Side-chain replacements in a minibinder against a methyltransferase domain protein

The target is a methyltransferase type 11 domain-containing protein from an Alphaproteobacteria bacterium, and the sequence used may be a single domain of it.

Target sequence: MPLPTITCPICGAKISHALSHQDFTCAFCHFEHCTPTGSRDQVIPDVINLSQLLNIKRVSTVYIENGQAMPEDGPALNFCSLAPDDRQVEAIWADRVLPFQENLNQFFQEKYHQLVPGGLLYLSTPVKGYFRNPAPLPGQINFFKAKNIMFLLEQHGFKMAWRQNRFASTLKIIARRC

Starting binder, a helical design of 67 residues: MTPEEYLRGETLEEFLEDFFGDLRMYLIEKAREGASPDELEREFEDGMRLFEVMFAKYLERQRRKNQ

Here is the predicted structure of the unmutated complex.
Amino acid sequence: MPLPTITCPICGAKISHALSHQDFTCAFCHFEHCTPTGSRDQVIPDVINLSQLLNIKRVSTVYIENGQAMPEDGPALNFCSLAPDDRQVEAIWADRVLPFQENLNQFFQEKYHQLVPGGLLYLSTPVKGYFRNPAPLPGQINFFKAKNIMFLLEQHGFKMAWRQNRFASTLKIIARRC
Amino acid sequence: MTPEEYLRGETLEEFLEDFFGDLRMYLIEKAREGASPDELEREFEDGMRLFEVMFAKYLERQRRKNQ
Repeated sequence: MPLPTITCPICGAKISHALSHQDFTCAFCHFEHCTPTGSRDQVIPDVINLSQLLNIKRVSTVYIENGQAMPEDGPALNFCSLAPDDRQVEAIWADRVLPFQENLNQFFQEKYHQLVPGGLLYLSTPVKGYFRNPAPLPGQINFFKAKNIMFLLEQHGFKMAWRQNRFASTLKIIARRC
Repeated sequence: MTPEEYLRGETLEEFLEDFFGDLRMYLIEKAREGASPDELEREFEDGMRLFEVMFAKYLERQRRKNQ
């Protein structure tokens, strides 16, 4: 019985030795996709800290992606849920969203169109190294190398504006919509 | 997207910095956890064996990029 053939959602390489459509490792770019264990509901939200984003660009509208708690005493900024299809925002804050995204390319296409030109996208995700791998988040399906994220950003019209310590086990990056 | 587009940004410098940067941090963490010199030597030797594998794979990807 032939094993499923999958096209890697990051680099486009064919994956001939996948265990399933949901469980595979790309030998080319090292992206991993797995059936989730546990539930994202077990992930404790981090406190939102916009200082680095504001240091790059003054923004007044910030969309907080997917269920993070709003700060009670955060900066004096307008936080919003995006209205369907009728306005853009100056920044999007997507803390630990990518580890759970089922369609990575659709995510980046959506963020591109939701941002004004020159708008900023904050992302964070655990990333793996050659020797050091962070423990999986509950419910995590996407396991990235940092370069996977850099490539996706470039392919979807973003340029990196800031990146936290290159060797931290959590990637934290701000990208600009070009 | 294609593997060739992905490889366009994969330089030898980046590969070496990523690999040896991660090995460096790994060994530092082991030393902070109290690893002996013999344990550090063993970890370094294991890291170099992995390097040989990963470098060969890097070169193979680069050969495909040029085809």

The site combines target loops carrying Phe28, Tyr130, Phe131, Arg132 and Arg166 with helical positions such as Lys147 and Phe151. The binder's first helix lies against Phe28 and Phe151, while its second and third meet the Tyr130 to Arg132 loop. All structures and all judgments of binding here are computed rather than measured. Each trial makes one replacement in the current lead, which is initially the starting binder.

Versus the current lead, Tyr26His is predicted to bind worse. Tyr26, in the binder's second helix, packs against the target's Phe131 and Arg132, whereas histidine keeps only Phe131. The smaller ring probably covers the arginine less well. The first helix also loses contacts with target Ile10, Gly12 and Phe151. Tyrosine stays.

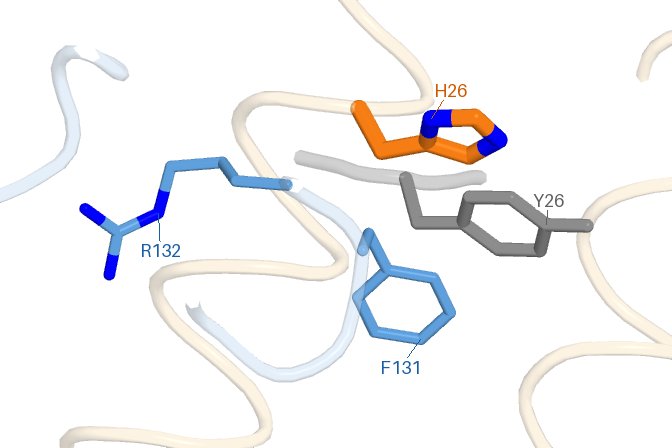
Tyr26His beside target Phe131 and Arg132, with the old side chain gray, the new one orange and target residues blue. The close-ups each come from a single predicted structure, whose polar contacts are dashed; the text follows the consensus of the predictions, so the two can differ.

If we introduce Leu50Tyr, predicted binding holds steady. Leu50, in the third helix, rests on the target's Phe131, and tyrosine extends the contact to Tyr130. Meanwhile, the first helix loses contacts with target Gly12 and Phe151. The added aromatic surface brings no net advantage, and leucine is retained.

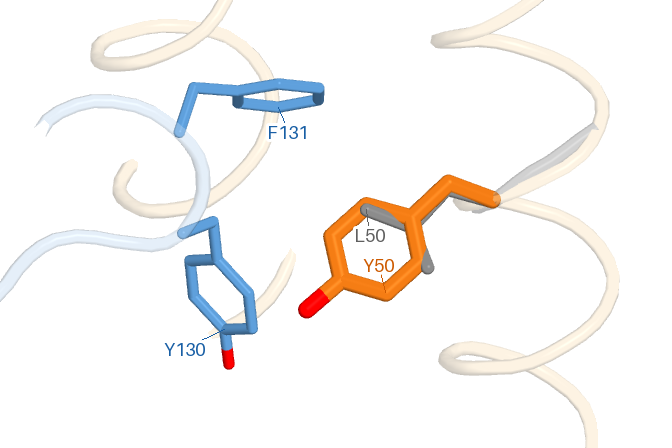
Leu50Tyr with target Tyr130 and Phe131, the old binder laid onto the new pose.

For Met54Glu, the computed verdict is a gain. Methionine and glutamate both pack against the target's Tyr130 from the third helix, so the contacts do not explain the result. Glutamate may suit a partly exposed position by offering its methylene groups to the ring and its charge to water. This variant becomes the current lead.

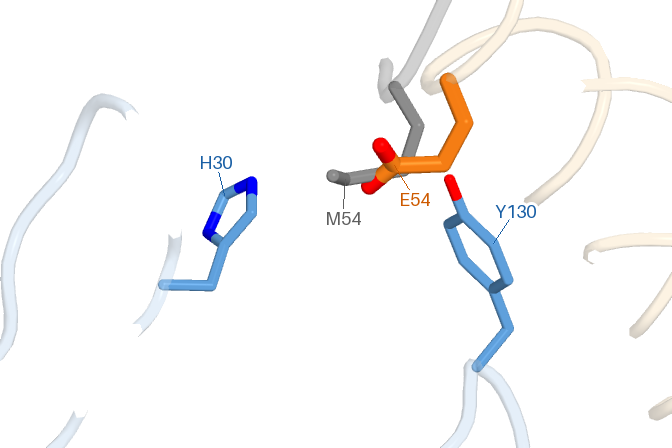
Met54Glu with target His30 and Tyr130.

The Leu50Glu variant is predicted to be inconsequential. Glutamate touches the target's Phe131 just as leucine does. Tolerance of a charge suggests that this position is not tightly buried, and the lead keeps leucine.

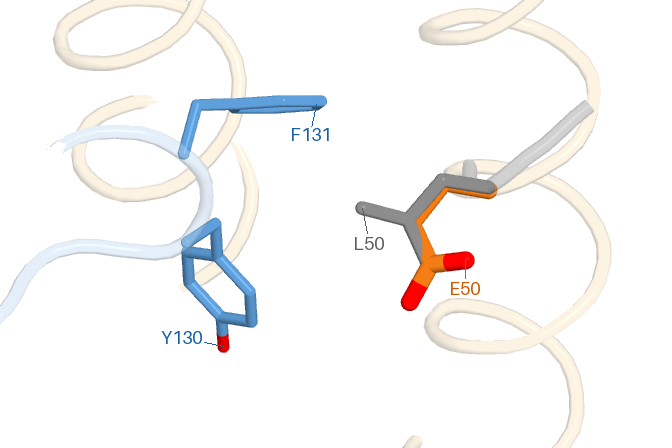
Leu50Glu with target Tyr130 and Phe131.

Against the current lead, Tyr26Ile binds worse in the model. Isoleucine still contacts both Phe131 and Arg132 of the target. Nearby, binder Asp22 loses its packing on Arg132, and binder Met25 picks up target Phe167. Taken with the histidine result, this suggests that tyrosine's broad ring fits here in a way that neither a smaller ring nor a branched aliphatic group matches. The replacement is dropped.

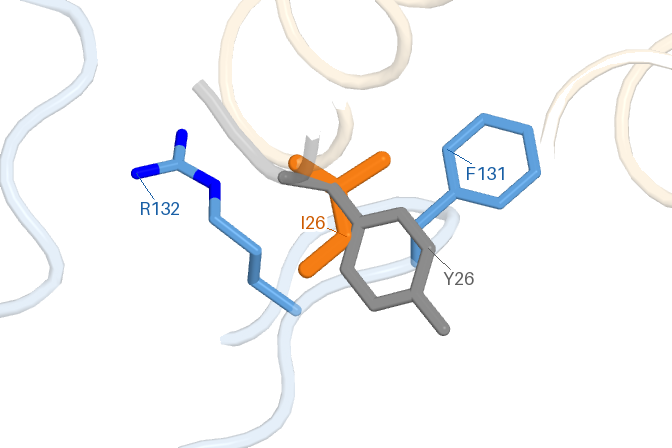
Ty26Ile with target Phe131 and Arg132.

With Glu5Asp introduced, we expect steady binding. This first-helix residue packs on the target's Phe151 before and after the change. Shortening the acid by one methylene appears to matter little, and the lead is unchanged.

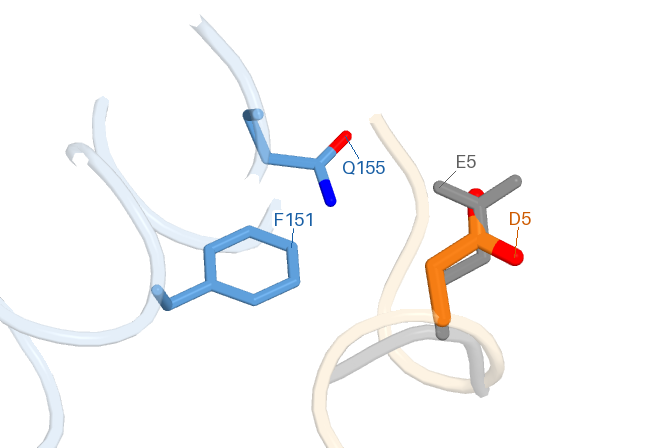
Glu5Asp with target Phe151 and Gln155.

The predicted verdict on Pro3Phe is a gain. Proline, at the start of the first helix, contacts the target's Gly12, Ala13 and Phe28. Phenylalanine keeps Phe28 and exchanges the others for Cys11, Cys29 and Phe151, a largely nonpolar group well suited to an aromatic ring.

Neighboring contacts shift as well. Binder Tyr6 gains target Met150 and Glu154, and binder Glu10 reaches Lys147, while binder Met1 leaves target Ile10, Phe151 and Gln155. The benefit plausibly comes from both the ring's own packing and this reseating of the helix. Phe3 joins Glu54 in the current lead.

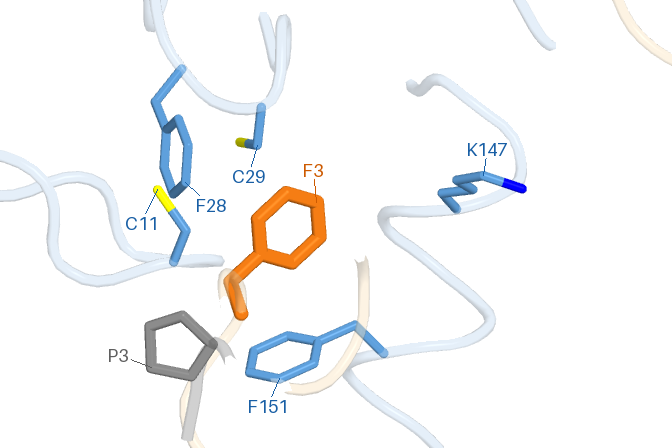
Pro3Phe with target Cys11, Phe28, Cys29, Lys147 and Phe151, the old binder laid onto the new pose.

Tested on this lead, the Leu50Tyr variant is computed to be inconsequential. Tyrosine again adds the target's Tyr130 to leucine's contact with Phe131, this time without losses elsewhere. The extra contact therefore seems to be worth little in itself, and leucine remains.

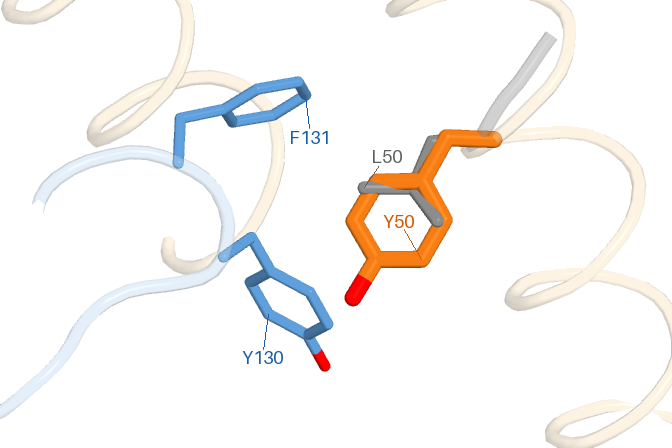
Leu50Tyr with target Tyr130 and Phe131.

Relative to the current lead, Ala56Glu is predicted to bind equally well. Neither residue at this third-helix position makes a stable contact with the target, so the new charge has no evident partner across the interface. Alanine is kept.

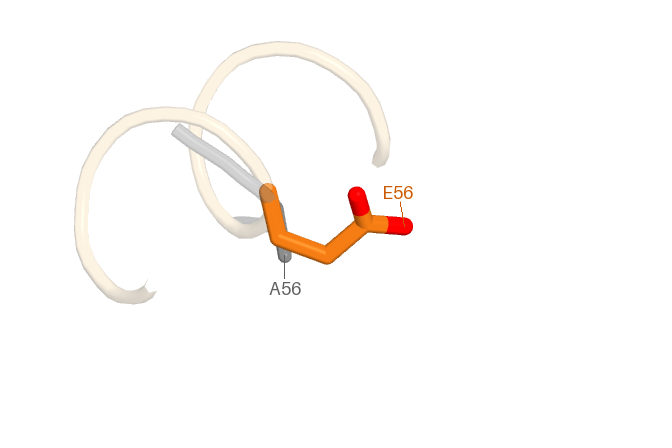
Ala56Glu, with no target residue close enough to be drawn.

If we introduce Thr2Ser, modelled binding stays level. Threonine, in the loop before the first helix, only grazes the target's Phe151, and serine does the same. The missing methyl group apparently contributes little, and the change is not carried forward.

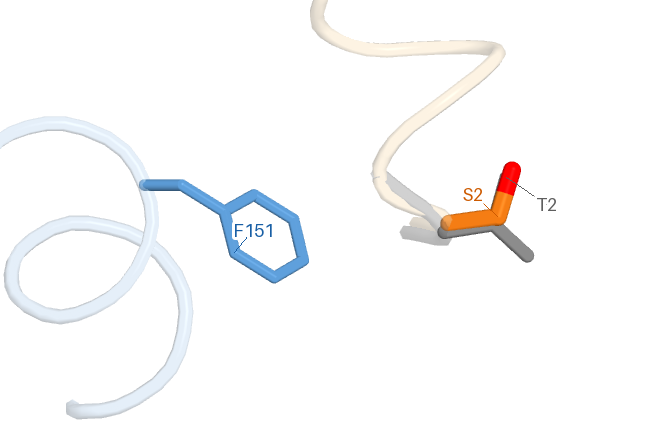
Thr2Ser with target Phe151.

For Gly9Asn, the computed verdict is neutral. Glycine at this first-helix position has no lasting contact with the target, and the added amide side chain finds none either. The lead retains glycine.

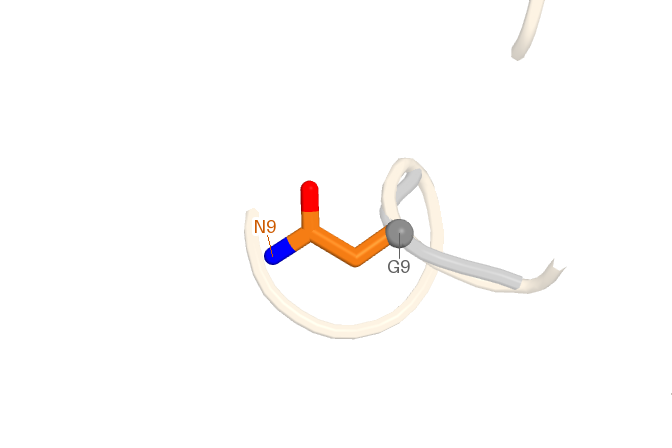
Gly9Asn, with no target residue close enough to be drawn.

The Thr2Ala variant is predicted to be of no consequence. Alanine brushes the target's Phe151 as lightly as threonine does, although binder Tyr6 loses its contact with Lys147. The hydroxyl at position 2 thus appears as dispensable as the methyl. Threonine stays.

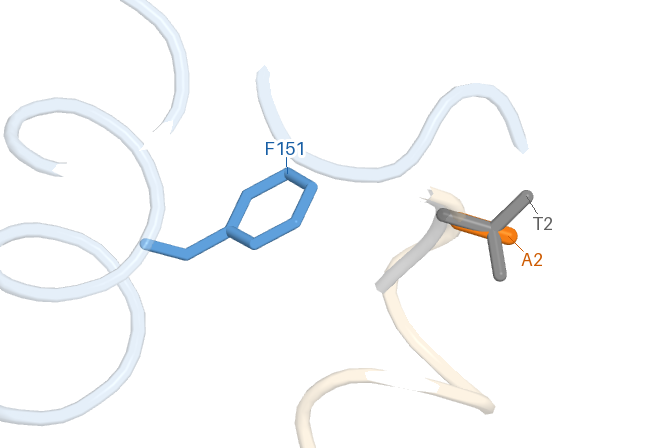
Thr2Ala with target Phe151.

Versus the current lead, Leu50Ile is expected to bind about as well. Moving the branch closer to the backbone preserves the contact with the target's Phe131, consistent with a position that is undemanding about shape. The lead is unchanged.

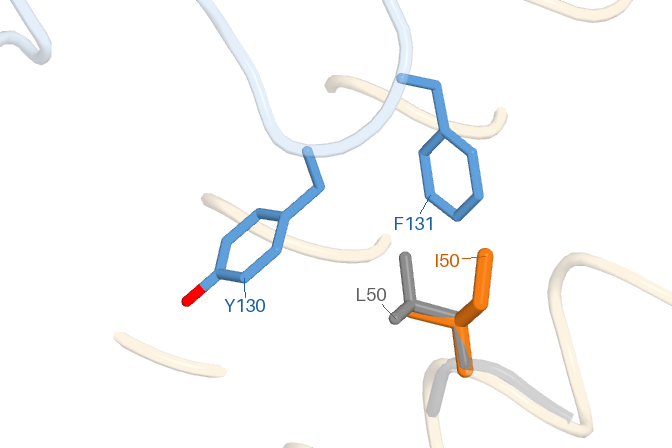
Leu50Ile with target Tyr130 and Phe131.

On introducing Tyr6Trp, we see steady predicted binding. Tyrosine in the first helix packs on the target's Lys147, Met150, Phe151 and Glu154. Tryptophan keeps the first three and meets Glu154 through a hydrogen bond instead. Either ring seems to cover this surface adequately, and the new bond may merely replace an interaction with water. Tyrosine is retained.

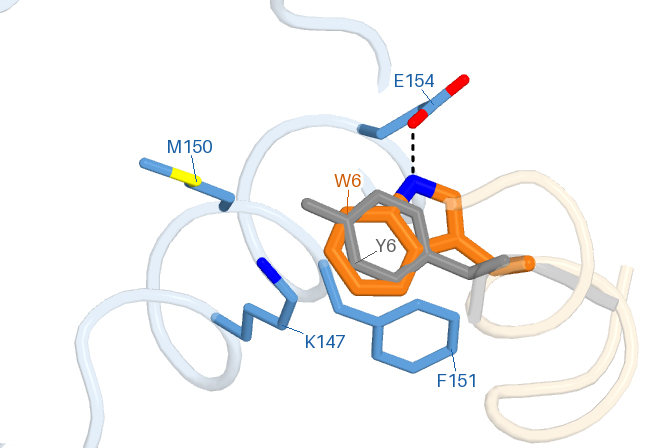
Tyr6Trp with target Lys147, Met150, Phe151 and Glu154.

The modelled verdict on Glu29Gln is neutral. Glutamate in the second helix packs on the target's Arg132 and forms a salt bridge with it, whereas uncharged glutamine makes only glancing contact. Binder Tyr6 also loses target Glu154. The bridge may be expendable because binder Asp22 pairs with the same arginine. The lead keeps glutamate.

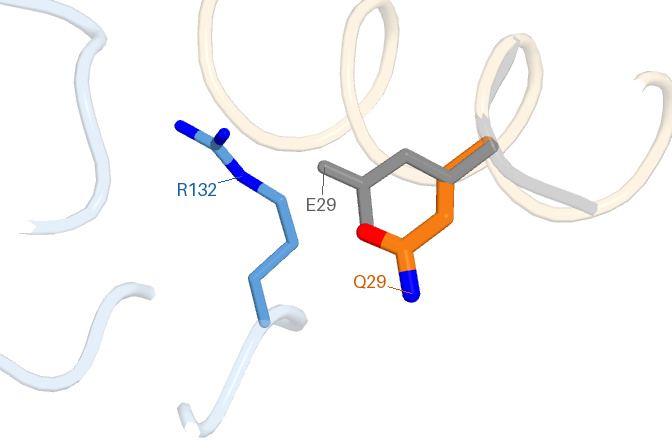
Glu29Gln with target Arg132.

The best design overall carries Met54Glu and Pro3Phe. It is predicted to bind far better than the starting binder, and its interface is modelled with confidence.

Final binder sequence: MTFEEYLRGETLEEFLEDFFGDLRMYLIEKAREGASPDELEREFEDGMRLFEVEFAKYLERQRRKNQ

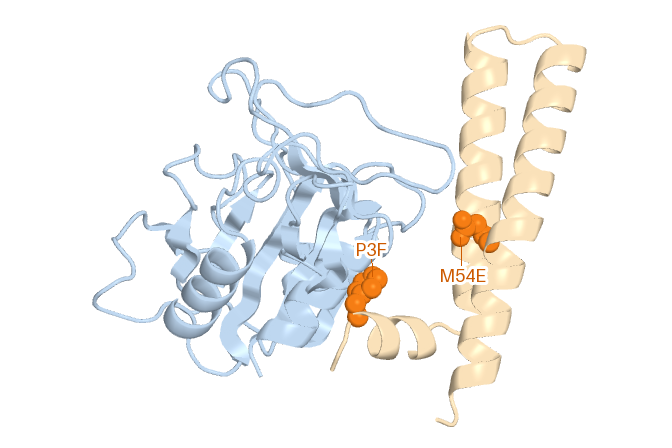
The final complex, with the target pale blue, the binder pale orange and side chains that differ from the start shown as orange spheres.

For this target, the predictions favor aromatic side chains on both parts of the site. In the binder's first helix, they prefer phenylalanine to proline at position 3, against target Cys11, Phe28, Cys29 and Phe151, and accept tyrosine or tryptophan at position 6. In the second helix, they favor tyrosine at position 26, against target Phe131 and Arg132, where histidine and isoleucine are best avoided. In the third, they prefer glutamate to methionine at position 54, beside target Tyr130.

The final model also places binder Phe19 and Leu23 on target Phe131, and acidic residues opposite the target's positive charges. Binder Glu10 pairs with Lys147, Asp18 with Lys147 and Arg166, and Asp22 with Arg132, while Asp22 also hydrogen bonds to the backbone of Tyr130 through Arg132. These binder positions are not varied here, so their importance is inferred from structure alone. The replacements tried at positions 2, 5, 9, 29, 50 and 56 leave predicted binding about the same, so an added contact or charge should not be assumed to help.